The binder covered a patch of helices and adjoining loops on an acyl carrier protein from the Terrabacteria group. On this surface, acidic side chains lay alongside serines, glycines, a valine, a proline and a tyrosine.

Target sequence: MEFQTSQLNEMSTISGNNNGNGNGYAPKQPAKAKEIKAWLVSYLAELLEIESDEIDVTIPFDRYGLDSSAAVGLTGDLEDWLGSDLDPTLMYDYPTIEALANHVAS

Starting design, a helical minibinder of 89 residues: SSPAERRKIRKYRENLKVLLEMFRNLLEMLRKNEGFGEEELRQIYERAKFELKMTEEKFDKMPPEIREVFEPIMEVLKEMIETIEKLLQ

Folding the sequences together gives this model.
């Protein structure tokens, strides 16, 4: 499997989430994690040029052939979408879409 | 290039420097032969070879400021490969 790392010129393809978390009551973290999972599925599917339903959120990124340059690019695009800073090595600690999304949502 | 693109390139470059330091720390641990089983060494070896191959295929398409960070990254990957080959002899 071959994929390209075009992160230097890449624009995020995922529109921002306009639904804010409510203030003054329990956060809707499962919905936030669900949104992050959906973003990651779409991102990886586009990067690998496969359909989103071919992405298994429990399979490690490196099994999909994601190299470190692409992983750093993904992390940068994710933090741009979220509006917060992320550790660029985060995917080594959270090596699946499910683990990464759950961590970022917490 | 636009100001937004220049900021994105700078951020990507800075994040690659963090990755480089992670690889340097891993190389130092490998040189000390600290806490690695044979299967783990083989996995690191195959990943380093994959990373090096992918980087070599993309290198000519990288902007100069990004190539500057990938040059030492490629060197560390080569040193990791050589170190593991000696450990697995």
């Amino acid at each position: 499997m071959e994929f390209q790392t075009s992160q230097l010129n890449e624009m995020s393809t995922i529109s921002g989430n306009n639904n804010g978390n409510g203030n003054g009551y329990a956060p809707k973290q499962p919905a936030k994690a669900k949104e992050i999972k959906a973003w990651l599925v779409s991102y990886l599917a586009e990067l690998l040029e496969i359909e989103s339903d071919e992405i298994d959120v429990t399979i490690p990124f490196d099994r999909y052939g994601l190299d470190s340059s692409a992983a750093v690019g993904l992390t940068g695009d994710l933090e741009d979408w979220l509006g917060s800073d992320l550790d660029p090595t985060l995917m080594y600690d959270y090596p699946t879409i499910e683990a990464l999304a759950n961590h970022v949502a917490s | 290039s636009s100001p937004a693109e220049r900021r994105k390139i700078r951020k990507y470059r800075e994040n690659l420097k963090v990755l480089l330091e992670m690889f340097r720390n891993l190389l130092e641990m490998l040189r000390k032969n600290e806490g690695f089983g044979e299967e783990e060494l083989r996995q690191i070896y195959e990943r380093a070879k994959f990373e090096l191959k992918m980087t070599e295929e993309k290198f000519d398409k990288m902007p100069p400021e990004i190539r500057e960070v990938f040059e030492p990254i490629m060197e560390v990957l080569k040193e990791m490969i050589e170190t593991i080959e000696k450990l697995l002899q």

Nothing was measured in a laboratory: structures were computed, and each effect was judged from the predicted interface. In each round, a script made one or two swaps in the binder, and the variant was compared with the baseline, the best design up to that point.

Round 1 combined p.Asn15Asp and p.Leu16Lys in helix 1 and gave a large predicted loss. Asn15 had rested against target Pro88, and Leu16 against target Val72, but the variant could not be placed reliably. Setting charges against these nonpolar side chains was probably costly, although the swaps were not tested separately. The starting design remained the baseline.

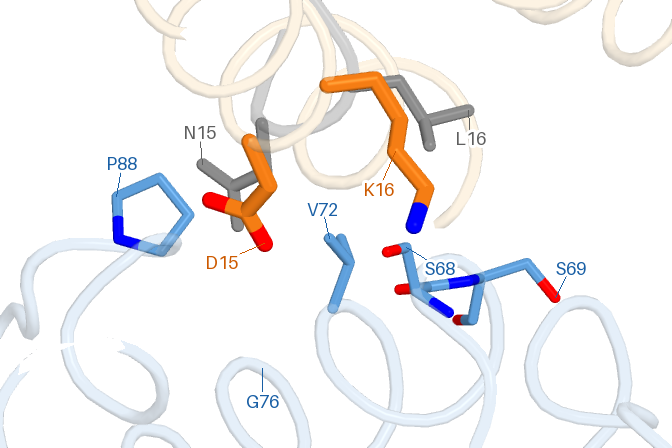
Swaps p.Asn15Asp and p.Leu16Lys overlaid on the earlier pose near target Val72 and Pro88, with old side chains gray, new ones orange and target residues blue. The close-ups each come from a single predicted structure, whose polar contacts are dashed; the description keeps to bonds found in a majority of the models.

Round 2 made p.Arg47Tyr and p.Glu51Ser in helix 2, and predicted affinity was essentially unchanged. Arg47 had formed a salt bridge with target Asp62, whereas Tyr47 lay against target Asp62, Ser68 and Tyr92, hydrogen bonding to the Ser68 backbone and to Tyr92. Ser51 kept the glutamate's bond to the target Ser68 backbone, lost the bond to its side chain and removed a negative charge near target Asp67. Gains and losses may have cancelled, and neither swap was kept.

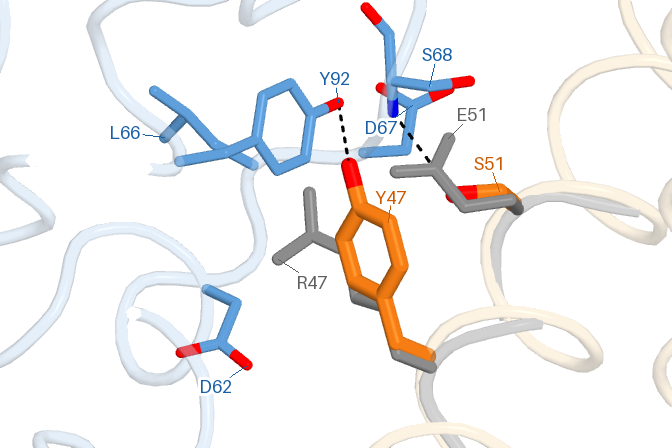
Swaps p.Arg47Tyr and p.Glu51Ser with target Asp62, Asp67, Ser68 and Tyr92.

In round 3, the variant with p.Met22Tyr and p.Ile66Leu was predicted to bind worse. Tyr22 in helix 1 met target Thr89 and Tyr92 as methionine had, and binder position 66 in helix 3 made no lasting contact either way. Some new packing appeared elsewhere, but binder Leu19 left target Ser68, and binder Arg47 lost its hydrogen bond to the target Leu66 backbone. The rigid ring may have disturbed its neighbours. Both swaps were dropped.

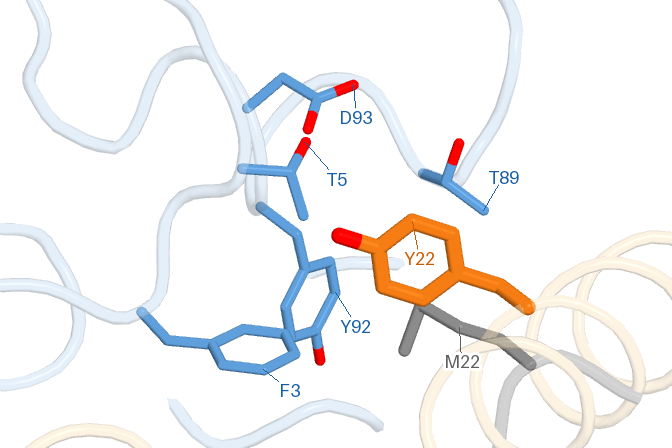
Swap p.Met22Tyr with target Phe3, Thr89 and Tyr92.

Round 4 paired p.Met22Tyr with p.Phe70Ser, and the predicted effect was strongly negative. Tyr22 again lay against target Thr89 and Tyr92, but serine gave up the contact that Phe70 had made from helix 3 to target Ser69, and the binder shifted. The steeper loss than in round 3 suggested that the phenylalanine ring helped to seat the binder. The baseline stood.

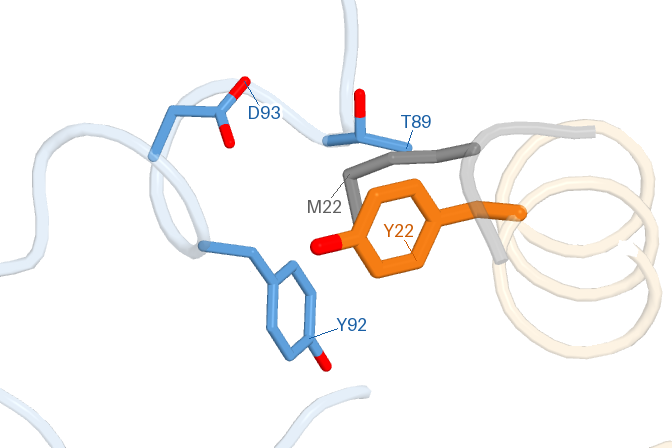
Swap p.Met22Tyr with target Thr89, Tyr92 and Asp93.

With p.Arg47His and p.Phe50His in round 5, predicted affinity decreased. His47 offered target Asp62 a hydrogen bond in place of a salt bridge. Phe50 had covered target Gly65 and Asp67, while His50 only grazed target Gly65 and Leu66 in an altered pose. Histidine, smaller than either original and usually neutral, probably supplied too little charge and reach on helix 2. The pair was discarded.

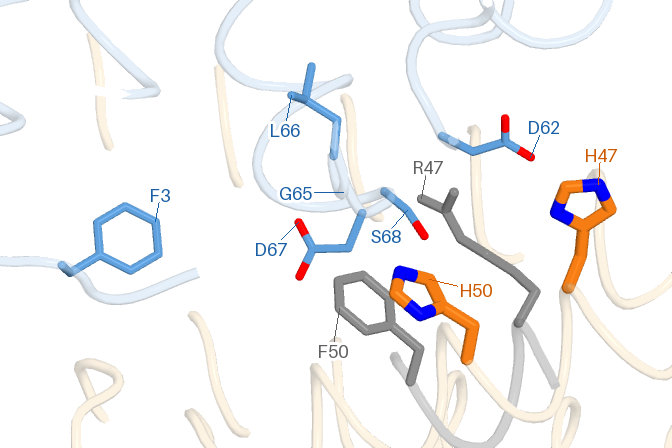
Swaps p.Arg47His and p.Phe50His with target Asp62, Gly65, Leu66 and Asp67.

Round 6 made p.Phe50Trp and p.Met54Arg in helix 2 and gave a predicted gain. The larger ring of Trp50 kept contact with target Gly65 and Asp67 and also reached Asp62. Met54 had simply leaned on target Asp67, whereas Arg54 added a salt bridge to it and a hydrogen bond to the target Gly65 backbone. The binder moved, and its Glu51 drew away from the like charge of target Asp67, although its Arg47 lost a bond to the target backbone. A broad ring and a positive charge plausibly suited this acidic loop, but their shares could not be separated. Both entered the baseline.

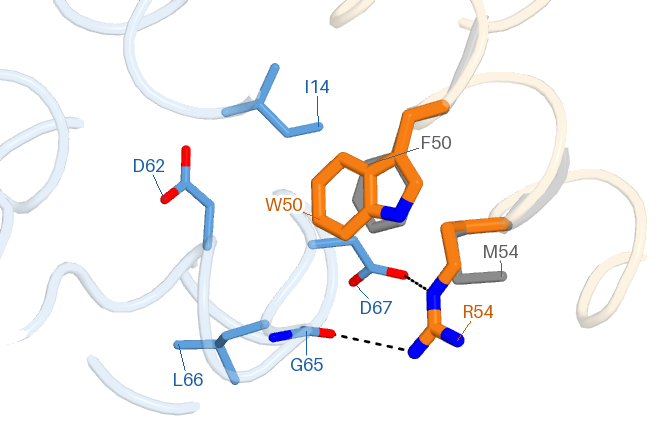
Swaps p.Phe50Trp and p.Met54Arg with target Asp62, Gly65 and Asp67.

In round 7, p.Leu16Trp and p.Glu51Phe produced a variant predicted to bind far worse. Leu16 had touched target Val72 and Glu51 had hydrogen bonded to target Ser68, but no dependable arrangement emerged for their replacements. The rings may have been too bulky, and the phenylalanine side chain could not supply those hydrogen bonds. Neither was retained.

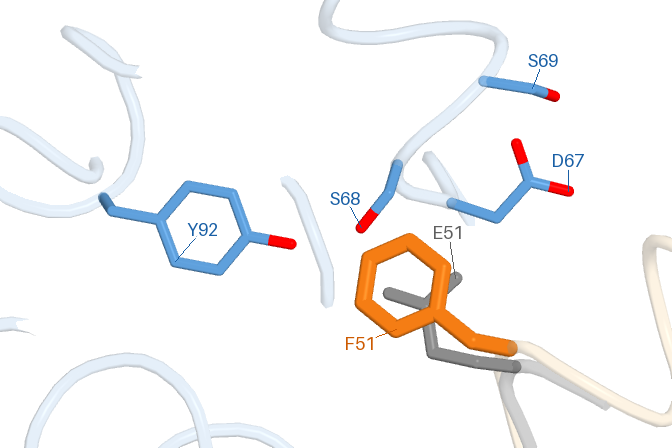
Swap p.Glu51Phe overlaid on the earlier pose near target Asp67, Ser68 and Ser69.

Round 8 tested p.Met29Lys alone, with no appreciable predicted effect. The pose changed, but neither side chain at this helix 1 position engaged the target consistently, so the new charge apparently found no partner. Met29 stayed.

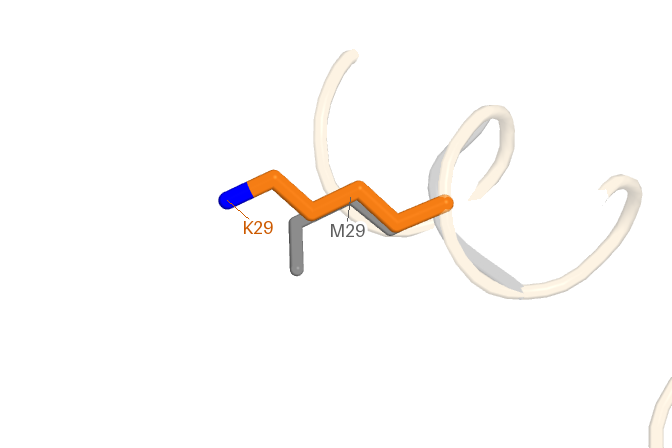
Swap p.Met29Lys, with no target residue near enough to be drawn.

Round 9 tested p.Asn15Gly alone, and predicted affinity increased. Asparagine had pressed on target Pro88, whereas glycine only brushed target Val72 and Pro88. The binder resettled and its Leu16 reached target Ser69, though its Glu51 again approached target Asp67. Glycine usually destabilizes a helix, so the benefit probably came from making room for helix 1 to fit the target more closely. Gly15 was carried forward.

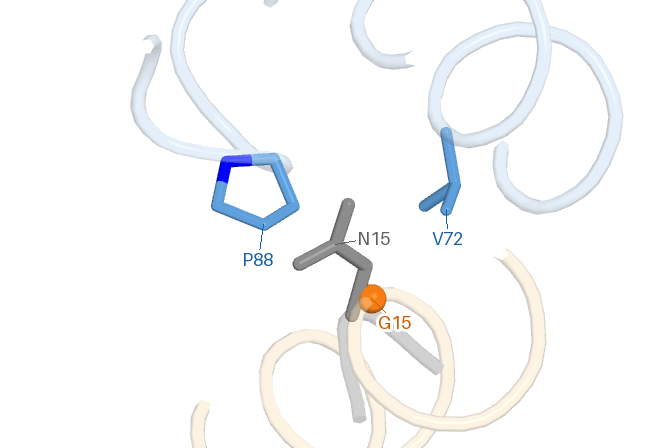
Swap p.Asn15Gly with target Val72 and Pro88.

For p.Leu19Ile and p.Phe23Tyr in round 10, the predicted effect was negative. Leu19 had spanned target Ser68, Val72 and Tyr92, of which Ile19 kept only Val72. Phe23 had skimmed target Ser68 and Tyr92, while Tyr23 hydrogen bonded to Ser68 and met target Phe3. The binder also shifted, taking its Leu16 off target Ser69. Isoleucine branches nearer the backbone and may have fitted less well, outweighing the tyrosine's new contacts. Both helix 1 swaps were set aside.

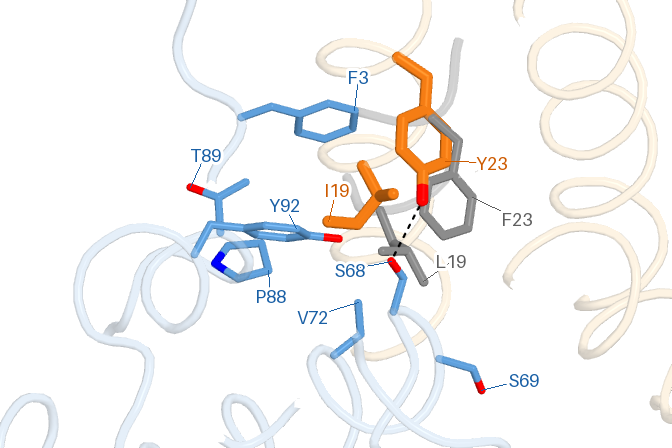
Swaps p.Leu19Ile and p.Phe23Tyr with target Phe3, Ser68, Val72 and Tyr92.

Round 11 introduced p.Arg7Tyr in helix 1 and left predicted affinity about level. A salt bridge to target Asp80 gave way to a hydrogen bond and packing with the same residue, and in the adjusted pose binder Lys11 bonded to the target Gly76 backbone. The exchange appeared roughly even, and Arg7 remained.

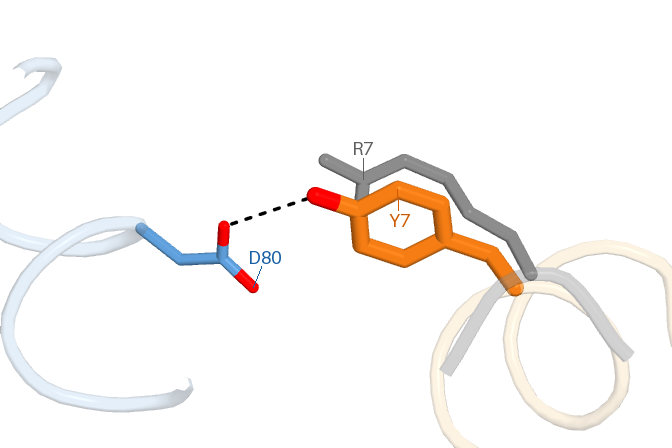
Swap p.Arg7Tyr with target Asp80.

In round 12, the variant with p.Leu26Tyr and p.Arg54Val was predicted to bind about as well as the baseline. Leu26 in helix 1 had marginally contacted target Leu8, and Tyr26 found no regular partner as the pose changed. In this baseline's model, Arg54 only rested against target Asp67, as Val54 also did. This cautioned against crediting the round 6 gain to the arginine's salt bridge. Neither swap was adopted.

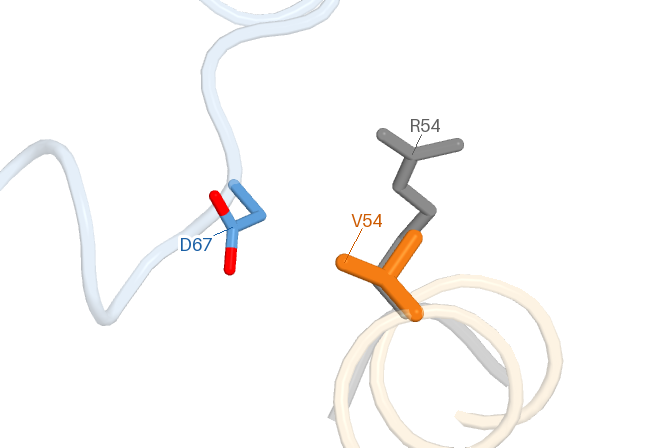
Swap p.Arg54Val with target Asp67.

Round 13 made p.Val18Trp and p.Met22Ile in helix 1, and predicted affinity decreased sharply. Trp18 kept the valine's contact with target Pro88 and extended to Thr89. Met22 had lain across target Thr89 and Tyr92, but Ile22 scarcely reached Thr89. The binder was displaced, perhaps because added bulk at one site came with shorter reach a turn away. The baseline was unchanged.

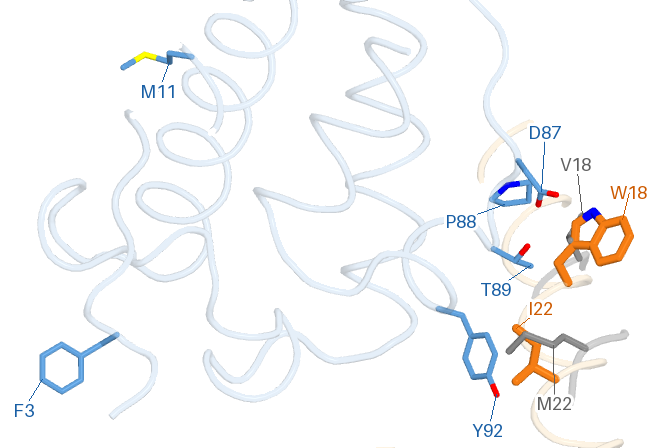
Swaps p.Val18Trp and p.Met22Ile with target Pro88, Thr89 and Tyr92.

Round 14 combined p.Leu26Phe in helix 1 with p.Pro72Glu in helix 3, and the predicted effect was positive. The contacts did not explain it: Leu26 had only grazed target Leu8, and binder Phe26, Pro72 and Glu72 all lacked a persistent target partner. Replacing a helical proline or improving internal packing might have steadied the binder's own fold. Both swaps joined the baseline.

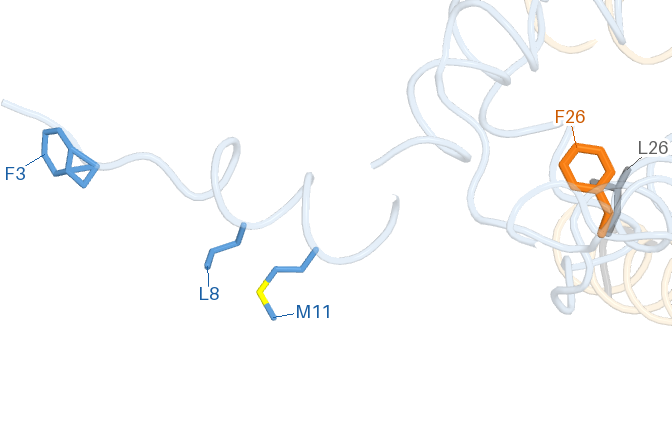
Swap p.Leu26Phe with target Phe3, Leu8 and Met11.

In round 15, p.Gly15Gln and the reversion p.Phe26Leu brought a large predicted loss. Gly15 had sat just beside target Val72 and Pro88, while Phe26 had no stable target contact. The variant's placement was uncertain, but crowding by glutamine seemed the likelier cause, since earlier baselines had accommodated Leu26. The pair was rejected.

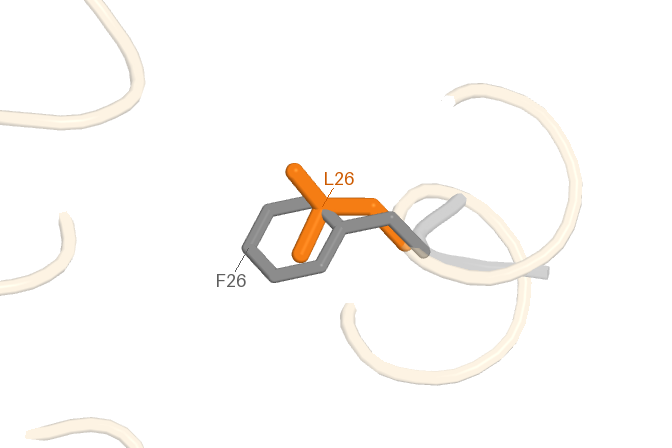
Swap p.Phe26Leu overlaid on the earlier pose, with no target residue near enough to be drawn.

With p.Arg47Tyr and p.Lys58Ser in round 16, the design was predicted to bind much worse. Tyr47 traded the salt bridge to target Asp62 for packing against target Phe3 and Met11 and a hydrogen bond to Tyr92. Ser58 lost the lysine's salt bridge to target Asp67 and hydrogen bond to Ser69, and the binder moved. Because Tyr47 had been tolerated in round 2, losing Lys58, or both helix 2 charges together, was the more plausible cause, though the baseline and accompanying swap differed. Both original residues stayed.

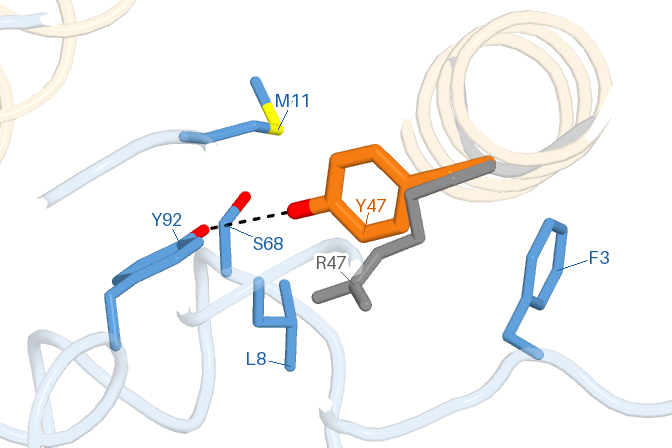
Swap p.Arg47Tyr with target Phe3, Met11 and Tyr92.

Round 17 paired p.Gly15Lys with p.Lys49Leu, and predicted affinity fell steeply. Lys49 in helix 2 had made no sustained target contact, and the variant had no well-defined binding position. A long, charged side chain at binder position 15 probably fitted poorly beside target Val72 and Pro88, though an effect of Leu49 could not be excluded. Neither swap was kept.

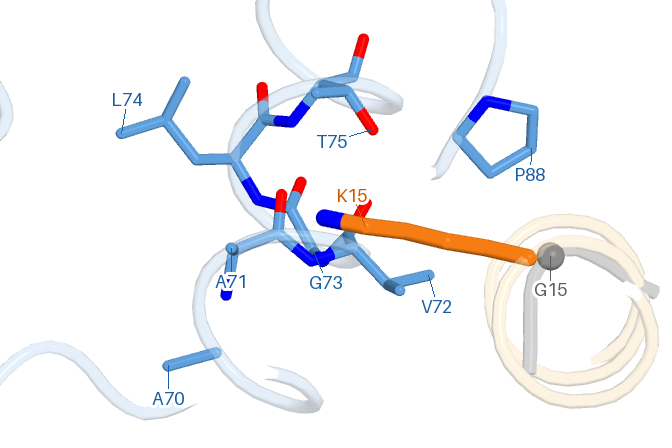
Swap p.Gly15Lys overlaid on the earlier pose near target Val72, Gly73 and Pro88.

Round 18 made p.Tyr12Trp and p.Gly15Ser in helix 1, with a strongly negative predicted effect. Tyr12 had hydrogen bonded to the target Ser69 backbone and lain over target Val72 and Gly73, but the new complex could not be modelled with confidence. Tryptophan lacked the hydroxyl, and both swaps added bulk near target Val72, so either could have contributed. The baseline was retained.

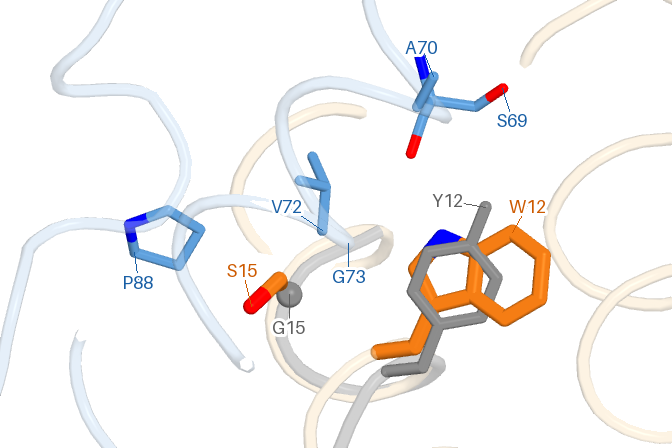
Swaps p.Tyr12Trp and p.Gly15Ser overlaid on the earlier pose near target Ser69, Val72, Gly73 and Pro88.

The best design overall came from round 14 and carried p.Asn15Gly, p.Leu26Phe, p.Phe50Trp, p.Met54Arg and p.Pro72Glu. It was predicted to bind far better than the starting design, and its interface was modelled with confidence.

Final sequence: SSPAERRKIRKYREGLKVLLEMFRNFLEMLRKNEGFGEEELRQIYERAKWELKRTEEKFDKMPPEIREVFEEIMEVLKEMIETIEKLLQ

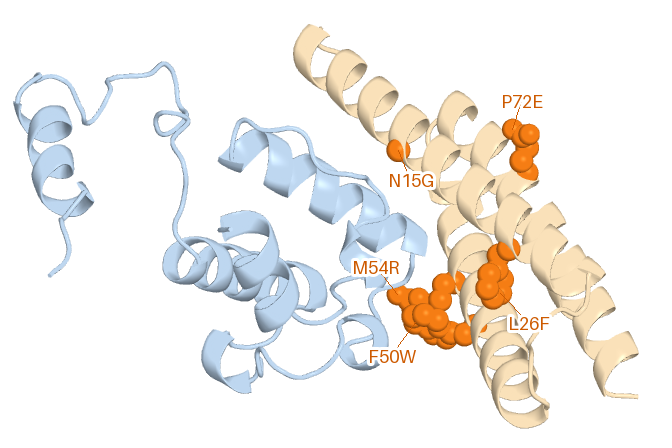
The whole final complex, with the target pale blue, the binder pale orange and side chains that differ from the start as orange spheres.

Taken together, the predictions favored a close, largely nonpolar fit along binder helix 1. Tyr12, Leu16 and Leu19 gathered around target Val72, Val18 met target Pro88, and Met22 reached target Thr89 and Tyr92. Binder position 15 did best as glycine, the only gain traced to a single swap. Asparagine was tolerated there, while aspartate, glutamine, lysine and serine each accompanied a large predicted loss, always alongside another swap.

Around that fit, the predictions favored positive side chains facing the target's acids: binder Lys8 at target Asp77, Lys11 at target Glu79 and Asp80, Arg47 at target Asp62, and Lys58 at target Asp67. Binder Arg54 also paired with Asp67 but appeared replaceable. The preferred design had a large aromatic at position 50 over target Gly65 and Asp67, a hydrogen-bonding side chain at 51 for target Ser68, and Phe70 against target Ser69. Judging mostly from paired swaps, the predictions disfavored charge or extra bulk against target Val72 and Pro88, isoleucine at binder positions 19 and 22, tyrosine at 22, and cutting Lys58 or Phe70 back to serine.